# A nanobody against a BlaI/MecI/CopY family regulator

A tyrosine on a short strand marks one end of this binding site, which extends past two isoleucines to helices rich in charged side chains. The target is a BlaI/MecI/CopY family transcriptional regulator from Lewinellaceae, possibly just one domain of it, and the binder is a nanobody. All structures and affinities here were predicted by computer, not measured.

Target sequence: MQKLAPREEEIMLILWRLEKAFVKEIVEEFPEPKPHYNSISTMVRILEDKGFVGHRAFGRTHQYYPIITQDAYTNLEVEDVVGKYFDSSFSKMISHFAKKEKVSSGELEEILRMIKKREEK

Starting nanobody: EVQLQASGGGLVQAGGSLRLSCAASRSISSFFLMGWYRQAPGKQRELVASILRDGSTYYPDSVKGRFAISRDNAENTVYLQMNSLKPEDTAVYYCNTRPNADSEFWGQGTQVTVSS

Computed backbone of the complex, before any changes:
């Protein structure tokens, strides 16, 4: 299993929102029917082993928090899509959506402005 | 495919220092995540340091301030500097990488033993 499983992604989304949580609190964020505590606990340990989640001990229990930020994970997932379908070229990806009129010239000008502003630093 | 070779373990007295090395078979400059884990007998493996592609680092509370992860892209090597070592740091240490979303690679372990 190379990517996060769907349930692991759900847990990460919860942790990014809560910032820190015990397993009980993570379980409570799921819609009904709630997943079993032990199932979530096991998946949180898998995420910890993958380097996505850390913990702080509070007596016999652990409070968990994300190590990998949502921004870092988003970049990882986007790079994967660009690599697989656009030959690792963001230019090809942008061109693809521009041809389908999903990206306006105004949006492209704003992006260019952002890039130029960063280059001034 | 990435092959990782960990080295630098050994016996050291409490309060001492060691530097572990993890040499990669390919360029590491683009790797998303590299890290060091340890496993003591009868214990679960735990992350002790990681470094992202952007240079940001993470340490759990148990080693924060004593351990430092760094990388040398020219030598395709990641280092773990371990200072102020304690007997509870005794474990087999493993380096690990996730170069992208789809892959994970582990090195062979190197034994670190801290005597009291």

Residues are numbered sequentially along each chain, not by an antibody scheme. Each design added one mutation to the current lead, initially the starting nanobody, and was compared with it.

## CDR3 and the charged surface

The first design put tyrosine in place of Arg98 in the binder's CDR3, where the arginine hydrogen-bonded to the backbone of target Gln2. Predicted affinity was far lower. No reliable pose emerged, suggesting that a rigid, neutral ring was a poor substitute for a flexible, positive side chain.

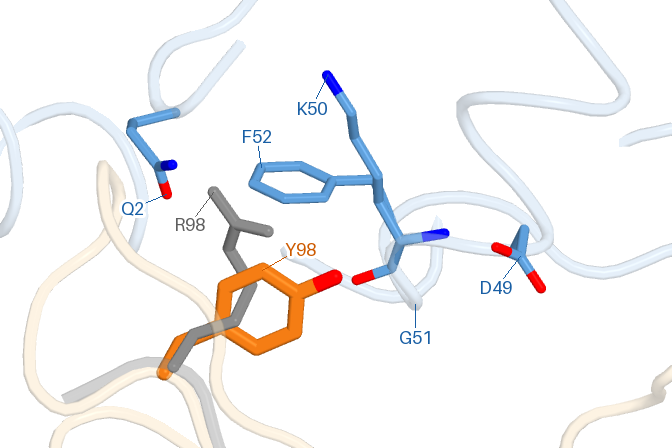
Tyrosine in place of Arg98, overlaid on the earlier pose near target Gln2, Asp49 and Lys50, with the old side chain gray, the new one orange and target residues blue. These views use one predicted model apiece and draw its polar contacts as dashes; the text follows the consensus of the predictions, so the two can differ.

Next came arginine in place of binder Asp102, which formed a salt bridge with target Lys84 but also sat close to the negative Asp80. This design had much higher predicted affinity and became the current lead. Arg102 made a salt bridge with Asp80 and packed against it and target Lys3, while binder Leu52 gained contact with target Ile68. The arginine now had a like charge nearby in Lys84, so pairing with Asp80 apparently mattered more.

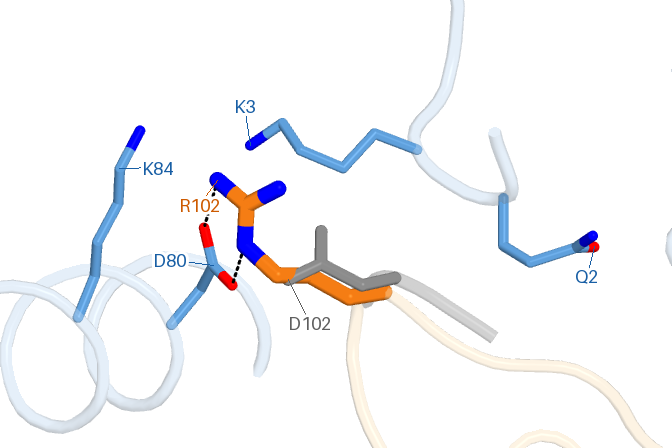
Arginine in place of Asp102, with target Lys3, Asp80 and Lys84.

## The hydrophobic patch

Asparagine in place of binder Leu52 altered the CDR2 side chain resting on target Ile68. Predicted affinity fell sharply, and the complex could not be modelled with confidence. The two side chains are similar in size, so the likely problem was a polar amide facing a nonpolar surface.

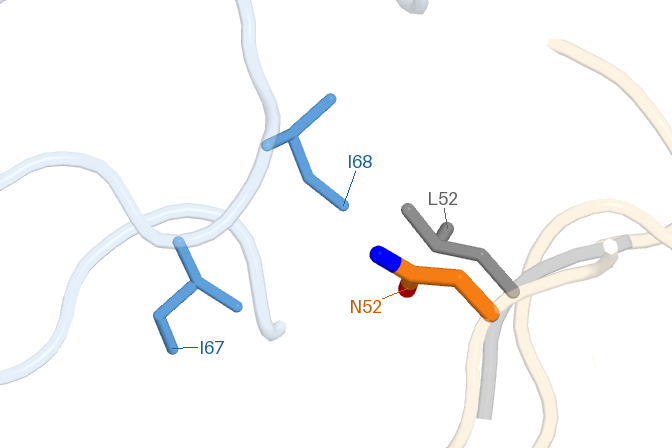
Asparagine in place of Leu52, with target Ile67 and Ile68.

In CDR1, leucine was tried in place of binder Phe32, whose ring lay across target Ile68, Ala72 and Leu76. The result was far lower predicted affinity, with no dependable pose. Leucine is also hydrophobic, but it probably could not span the patch as the broad ring did.

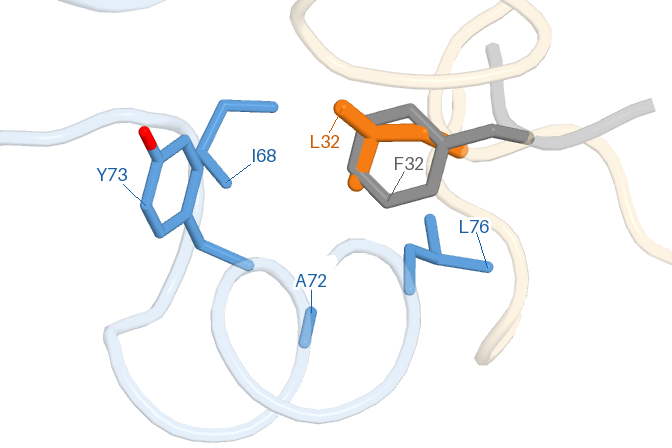
Leucine in place of Phe32, with target Ile68, Ala72 and Leu76.

## The strand tyrosine and the charged surface

Another design had leucine in place of binder Tyr58, a CDR2 residue packed against target Tyr65 and Ile67. Predicted affinity dropped steeply. There was no trustworthy pose to inspect, but the loss of a flat aromatic face was a plausible cause.

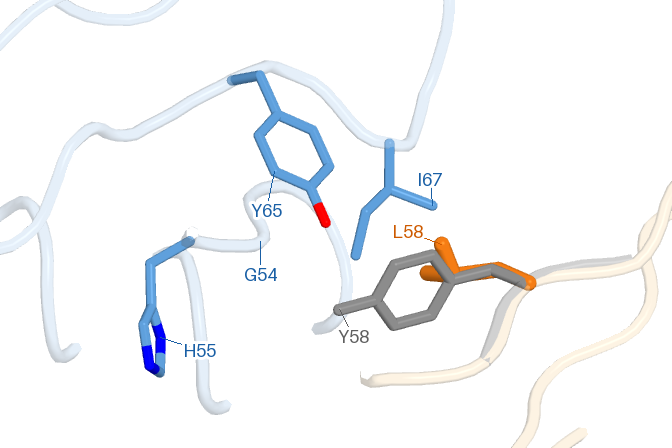
Leucine in place of Tyr58, overlaid on the earlier pose near target Tyr65 and Ile67.

Lysine in place of binder Arg102 kept a positive charge at the position that paired with target Asp80 and touched Lys3. The design was predicted to have much lower affinity. Lysine retained the salt bridge and packing with Asp80, but no longer touched Lys3 or approached Lys84. Charge alone was evidently insufficient, and arginine's wider guanidinium group, with more hydrogen-bond donors, may have fitted better.

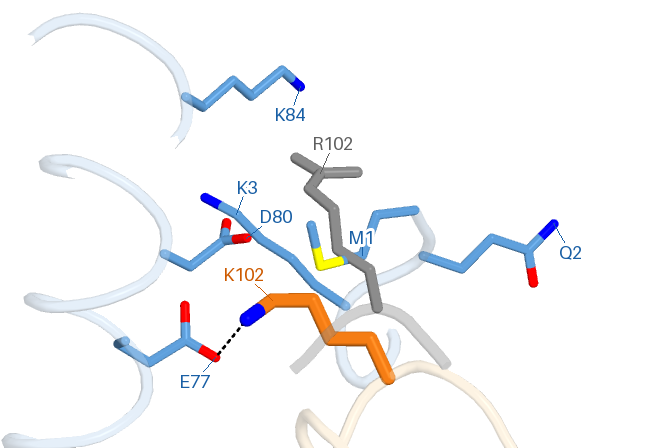
Lysine in place of Arg102, with target Lys3, Asp80 and Lys84.

Tryptophan in place of binder Tyr58 changed the ring lying on target Tyr65 and Ile67. Predicted affinity rose, and this design, carrying Trp58 and Arg102, became the current lead. Trp58 kept both packing contacts and hydrogen-bonded to Tyr65, as Tyr58 had in the starting design but not in the preceding lead. The larger ring and its hydrogen bond probably outweighed the loss of a salt bridge between binder Asp61 and target Arg56.

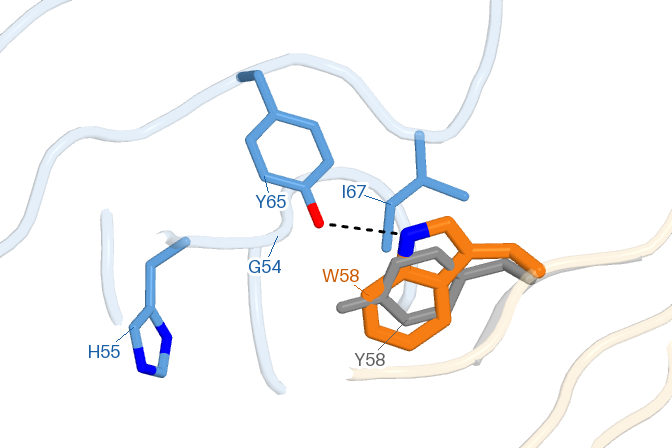
Tryptophan in place of Tyr58, with target Tyr65 and Ile67.

## The CDR3 flanks and CDR2

Late in CDR3, tryptophan in place of binder Glu104 replaced a side chain that packed against target Gln2. Predicted affinity was lower. The new ring lay against target Asp49 and Lys50 instead, and binder Arg98 lost its packing on Lys50. The tryptophan may have displaced a more useful contact than it supplied.

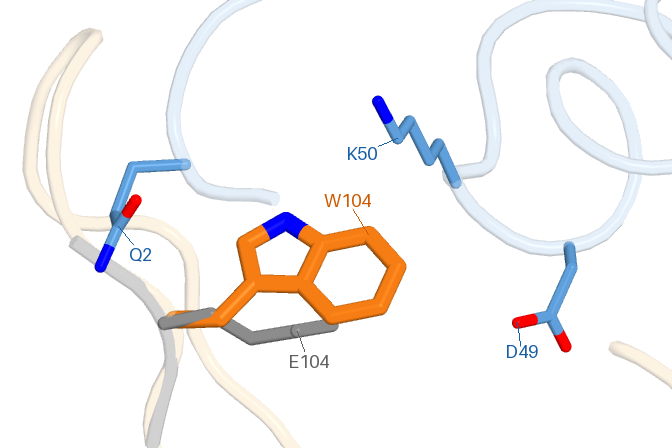
Tryptophan in place of Glu104, with target Gln2, Asp49 and Lys50.

Methionine in place of binder Trp58 removed the ring that hydrogen-bonded to target Tyr65 and packed on it and Ile67. A large fall in predicted affinity followed, and no convincing pose was found. Together with the leucine result, this suggested that the position needed an aromatic ring and not merely a hydrophobic group.

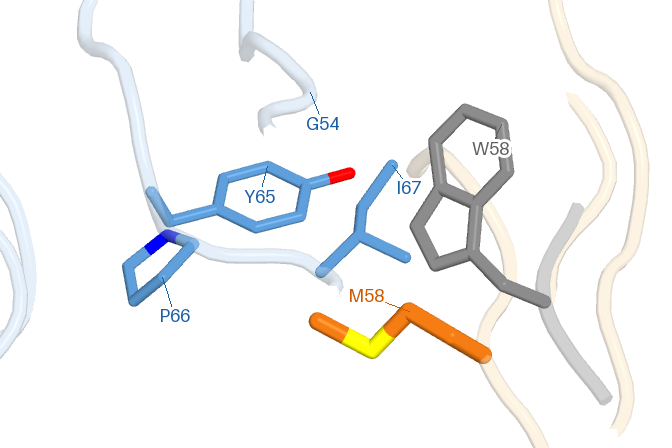
Methionine in place of Trp58, with target Tyr65 and Ile67.

Threonine in place of Asn100 changed a binder CDR3 residue that only grazed target Leu76. Predicted affinity was far lower. Threonine grazed Leu76 too, but binder Ala101 lost its packing on target Asp80, and Arg102 no longer sat near Lys84. These small changes did not explain so large a loss. Asparagine tolerates backbone angles that branched threonine disfavors, so it may have been shaping the loop.

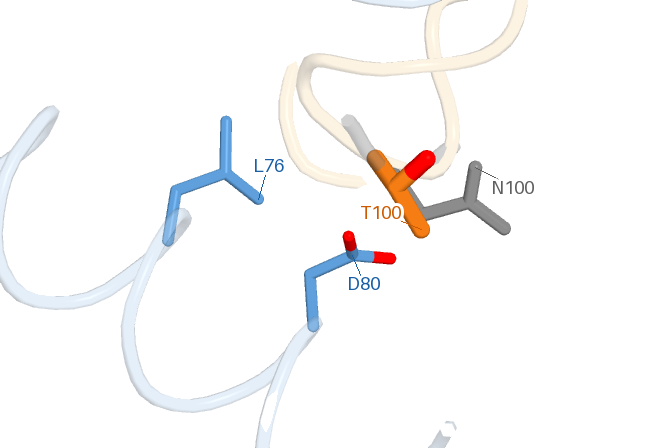
Threonine in place of Asn100, with target Leu76 and Asp80.

With phenylalanine in place of binder Trp58, a smaller ring took over from the one that packed on target Tyr65 and Ile67 and hydrogen-bonded to Tyr65. Predicted affinity went down, though less than with methionine. Phe58 preserved both packing contacts but could not make the hydrogen bond. An aromatic ring thus seemed enough to hold the pose, with tryptophan's extra area or ring NH adding something further.

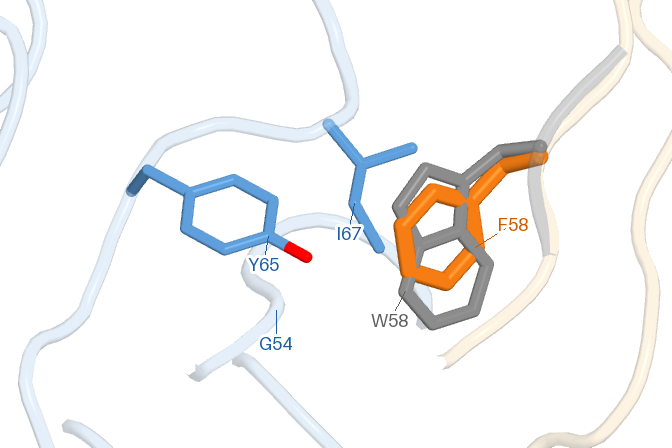
Phenylalanine in place of Trp58, with target Tyr65 and Ile67.

Also in CDR2, glycine was put in place of binder Arg53, the salt-bridge partner of target Glu79. The design had much lower predicted affinity. Gly53 made no consistent contact with the target, and neighboring Leu52 came away from target Ile68. Both the missing charge pair and a looser loop could have contributed.

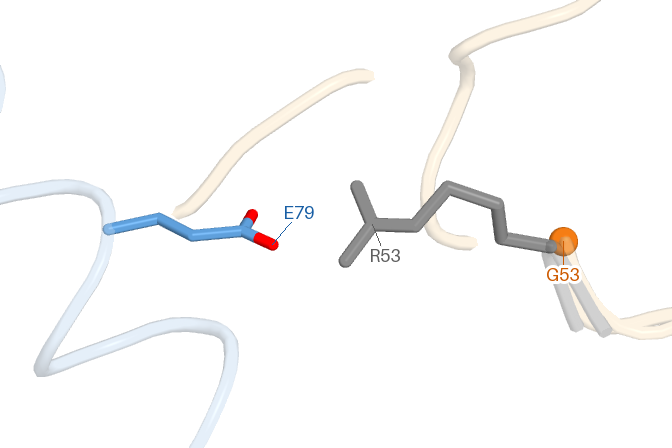
Glycine in place of Arg53, with target Glu79.

## The tip of CDR3

Valine in place of binder Arg102 substituted a short, nonpolar side chain for one that packed and paired with target Asp80 near Lys84. Predicted affinity declined greatly. Valine touched only target Lys3. Escaping the like charge of Lys84 apparently did not compensate for abandoning Asp80, and with the lysine result this pointed to a need for arginine's shape as well as its charge.

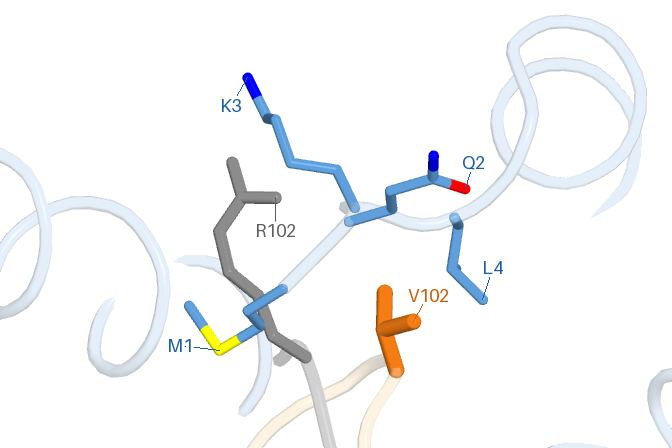
Valine in place of Arg102, with the earlier binder overlaid on the new pose near target Gln2 and Lys3.

One position earlier, isoleucine in place of binder Ala101 enlarged a residue tucked against target Leu76 and Asp80. Predicted affinity was lower. Ile101 kept those contacts, added packing on target Lys3, Tyr73 and Glu77, and made a backbone-to-backbone hydrogen bond with Lys3. The contacts did not account for the decline, although crowding a bulky nonpolar group among charged residues may have carried a cost. Touching more of the target did not guarantee a better prediction.

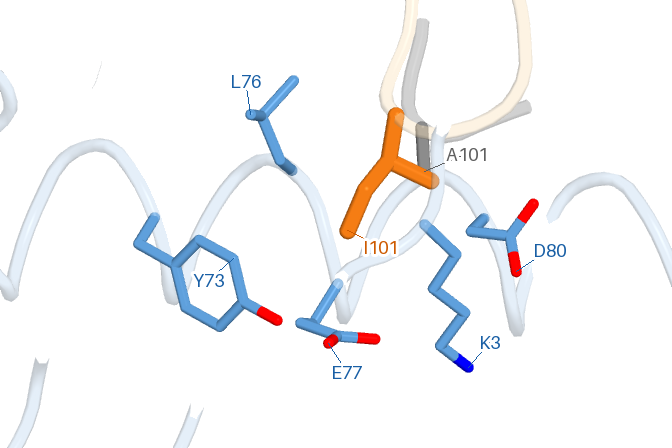
Isoleucine in place of Ala101, with target Lys3, Tyr73, Leu76, Glu77 and Asp80.

## The end of the helix at Lys50

Lysine was then tried in place of binder Arg98. In the current lead, the arginine hydrogen-bonded to target Gln2 and to the backbones of Asp49 and Lys50, and packed on Lys50. Predicted affinity was higher, and the mutation joined Trp58 and Arg102 in the new lead. Lys98 kept only the Lys50 packing, while binder Leu33 gained contact with target Ile68. The lost hydrogen bonds made the gain hard to explain, but the slimmer side chain may have let the nanobody settle onto the hydrophobic patch.

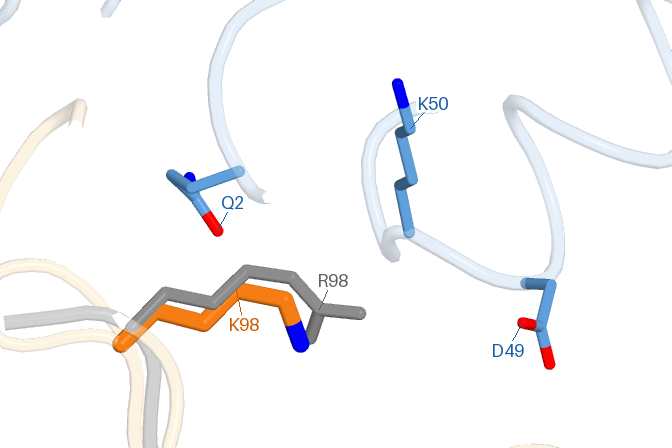
Lysine in place of Arg98, with target Gln2, Asp49 and Lys50.

Glutamine in place of binder Lys98 put a neutral amide where the lysine had packed against target Lys50. Predicted affinity dropped heavily, and the pose became uncertain. Positive charge may have mattered here even without a salt bridge, perhaps because backbone carbonyls at the end of a helix offer a partly negative surface.

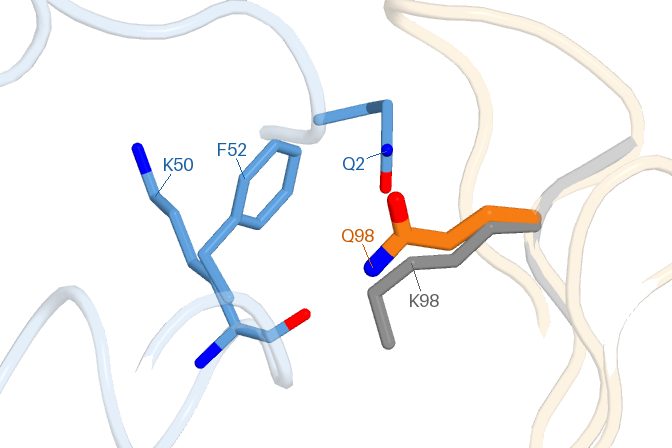
Glutamine in place of Lys98, overlaid on the earlier pose near target Gln2 and Lys50.

Tryptophan in place of binder Lys98 brought a large ring to the same contact with target Lys50. This gave far lower predicted affinity and no credible pose. Tyrosine, glutamine and tryptophan had all fared this way, consistent with a preference for a long, flexible, positive side chain.

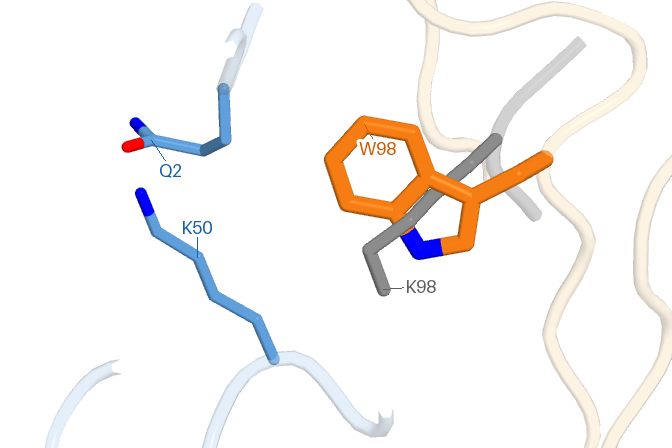
Tryptophan in place of Lys98, with target Gln2 and Lys50.

## The whole interface

The best design carried tryptophan in place of Tyr58, lysine in place of Arg98 and arginine in place of Asp102. Its interface was modelled with confidence, and its predicted affinity was far higher than that of the starting nanobody.

Final nanobody: EVQLQASGGGLVQAGGSLRLSCAASRSISSFFLMGWYRQAPGKQRELVASILRDGSTWYPDSVKGRFAISRDNAENTVYLQMNSLKPEDTAVYYCNTKPNARSEFWGQGTQVTVSS

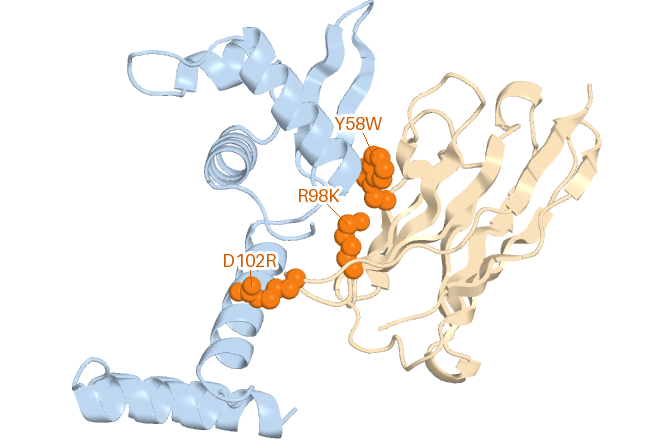
The final complex, with the target pale blue, the binder pale orange and the side chains that differ from the start as orange spheres.

The predictions favored hydrophobic cover for target Ile68, Ala72 and Leu76, supplied by binder Phe32 and Leu52 with a further contact from Leu33. Against target Tyr65 and Ile67 they favored an aromatic ring at binder position 58, with tryptophan the best of those tried.

Around that core, they favored positive side chains on the binder: Arg53 for target Glu79, arginine specifically at 102 for Asp80, and lysine ahead of arginine at 98 beside Lys50. The binder's framework residues Tyr37 and Arg45 engaged target Asp49, but were never varied.

The predictions argued against nonaromatic side chains at binder positions 32 and 58, a polar amide at 52, and neutral residues at 53, 98 and 102. They also disfavored added bulk at 101 and 104, and threonine in place of Asn100, even though that asparagine hardly met the target.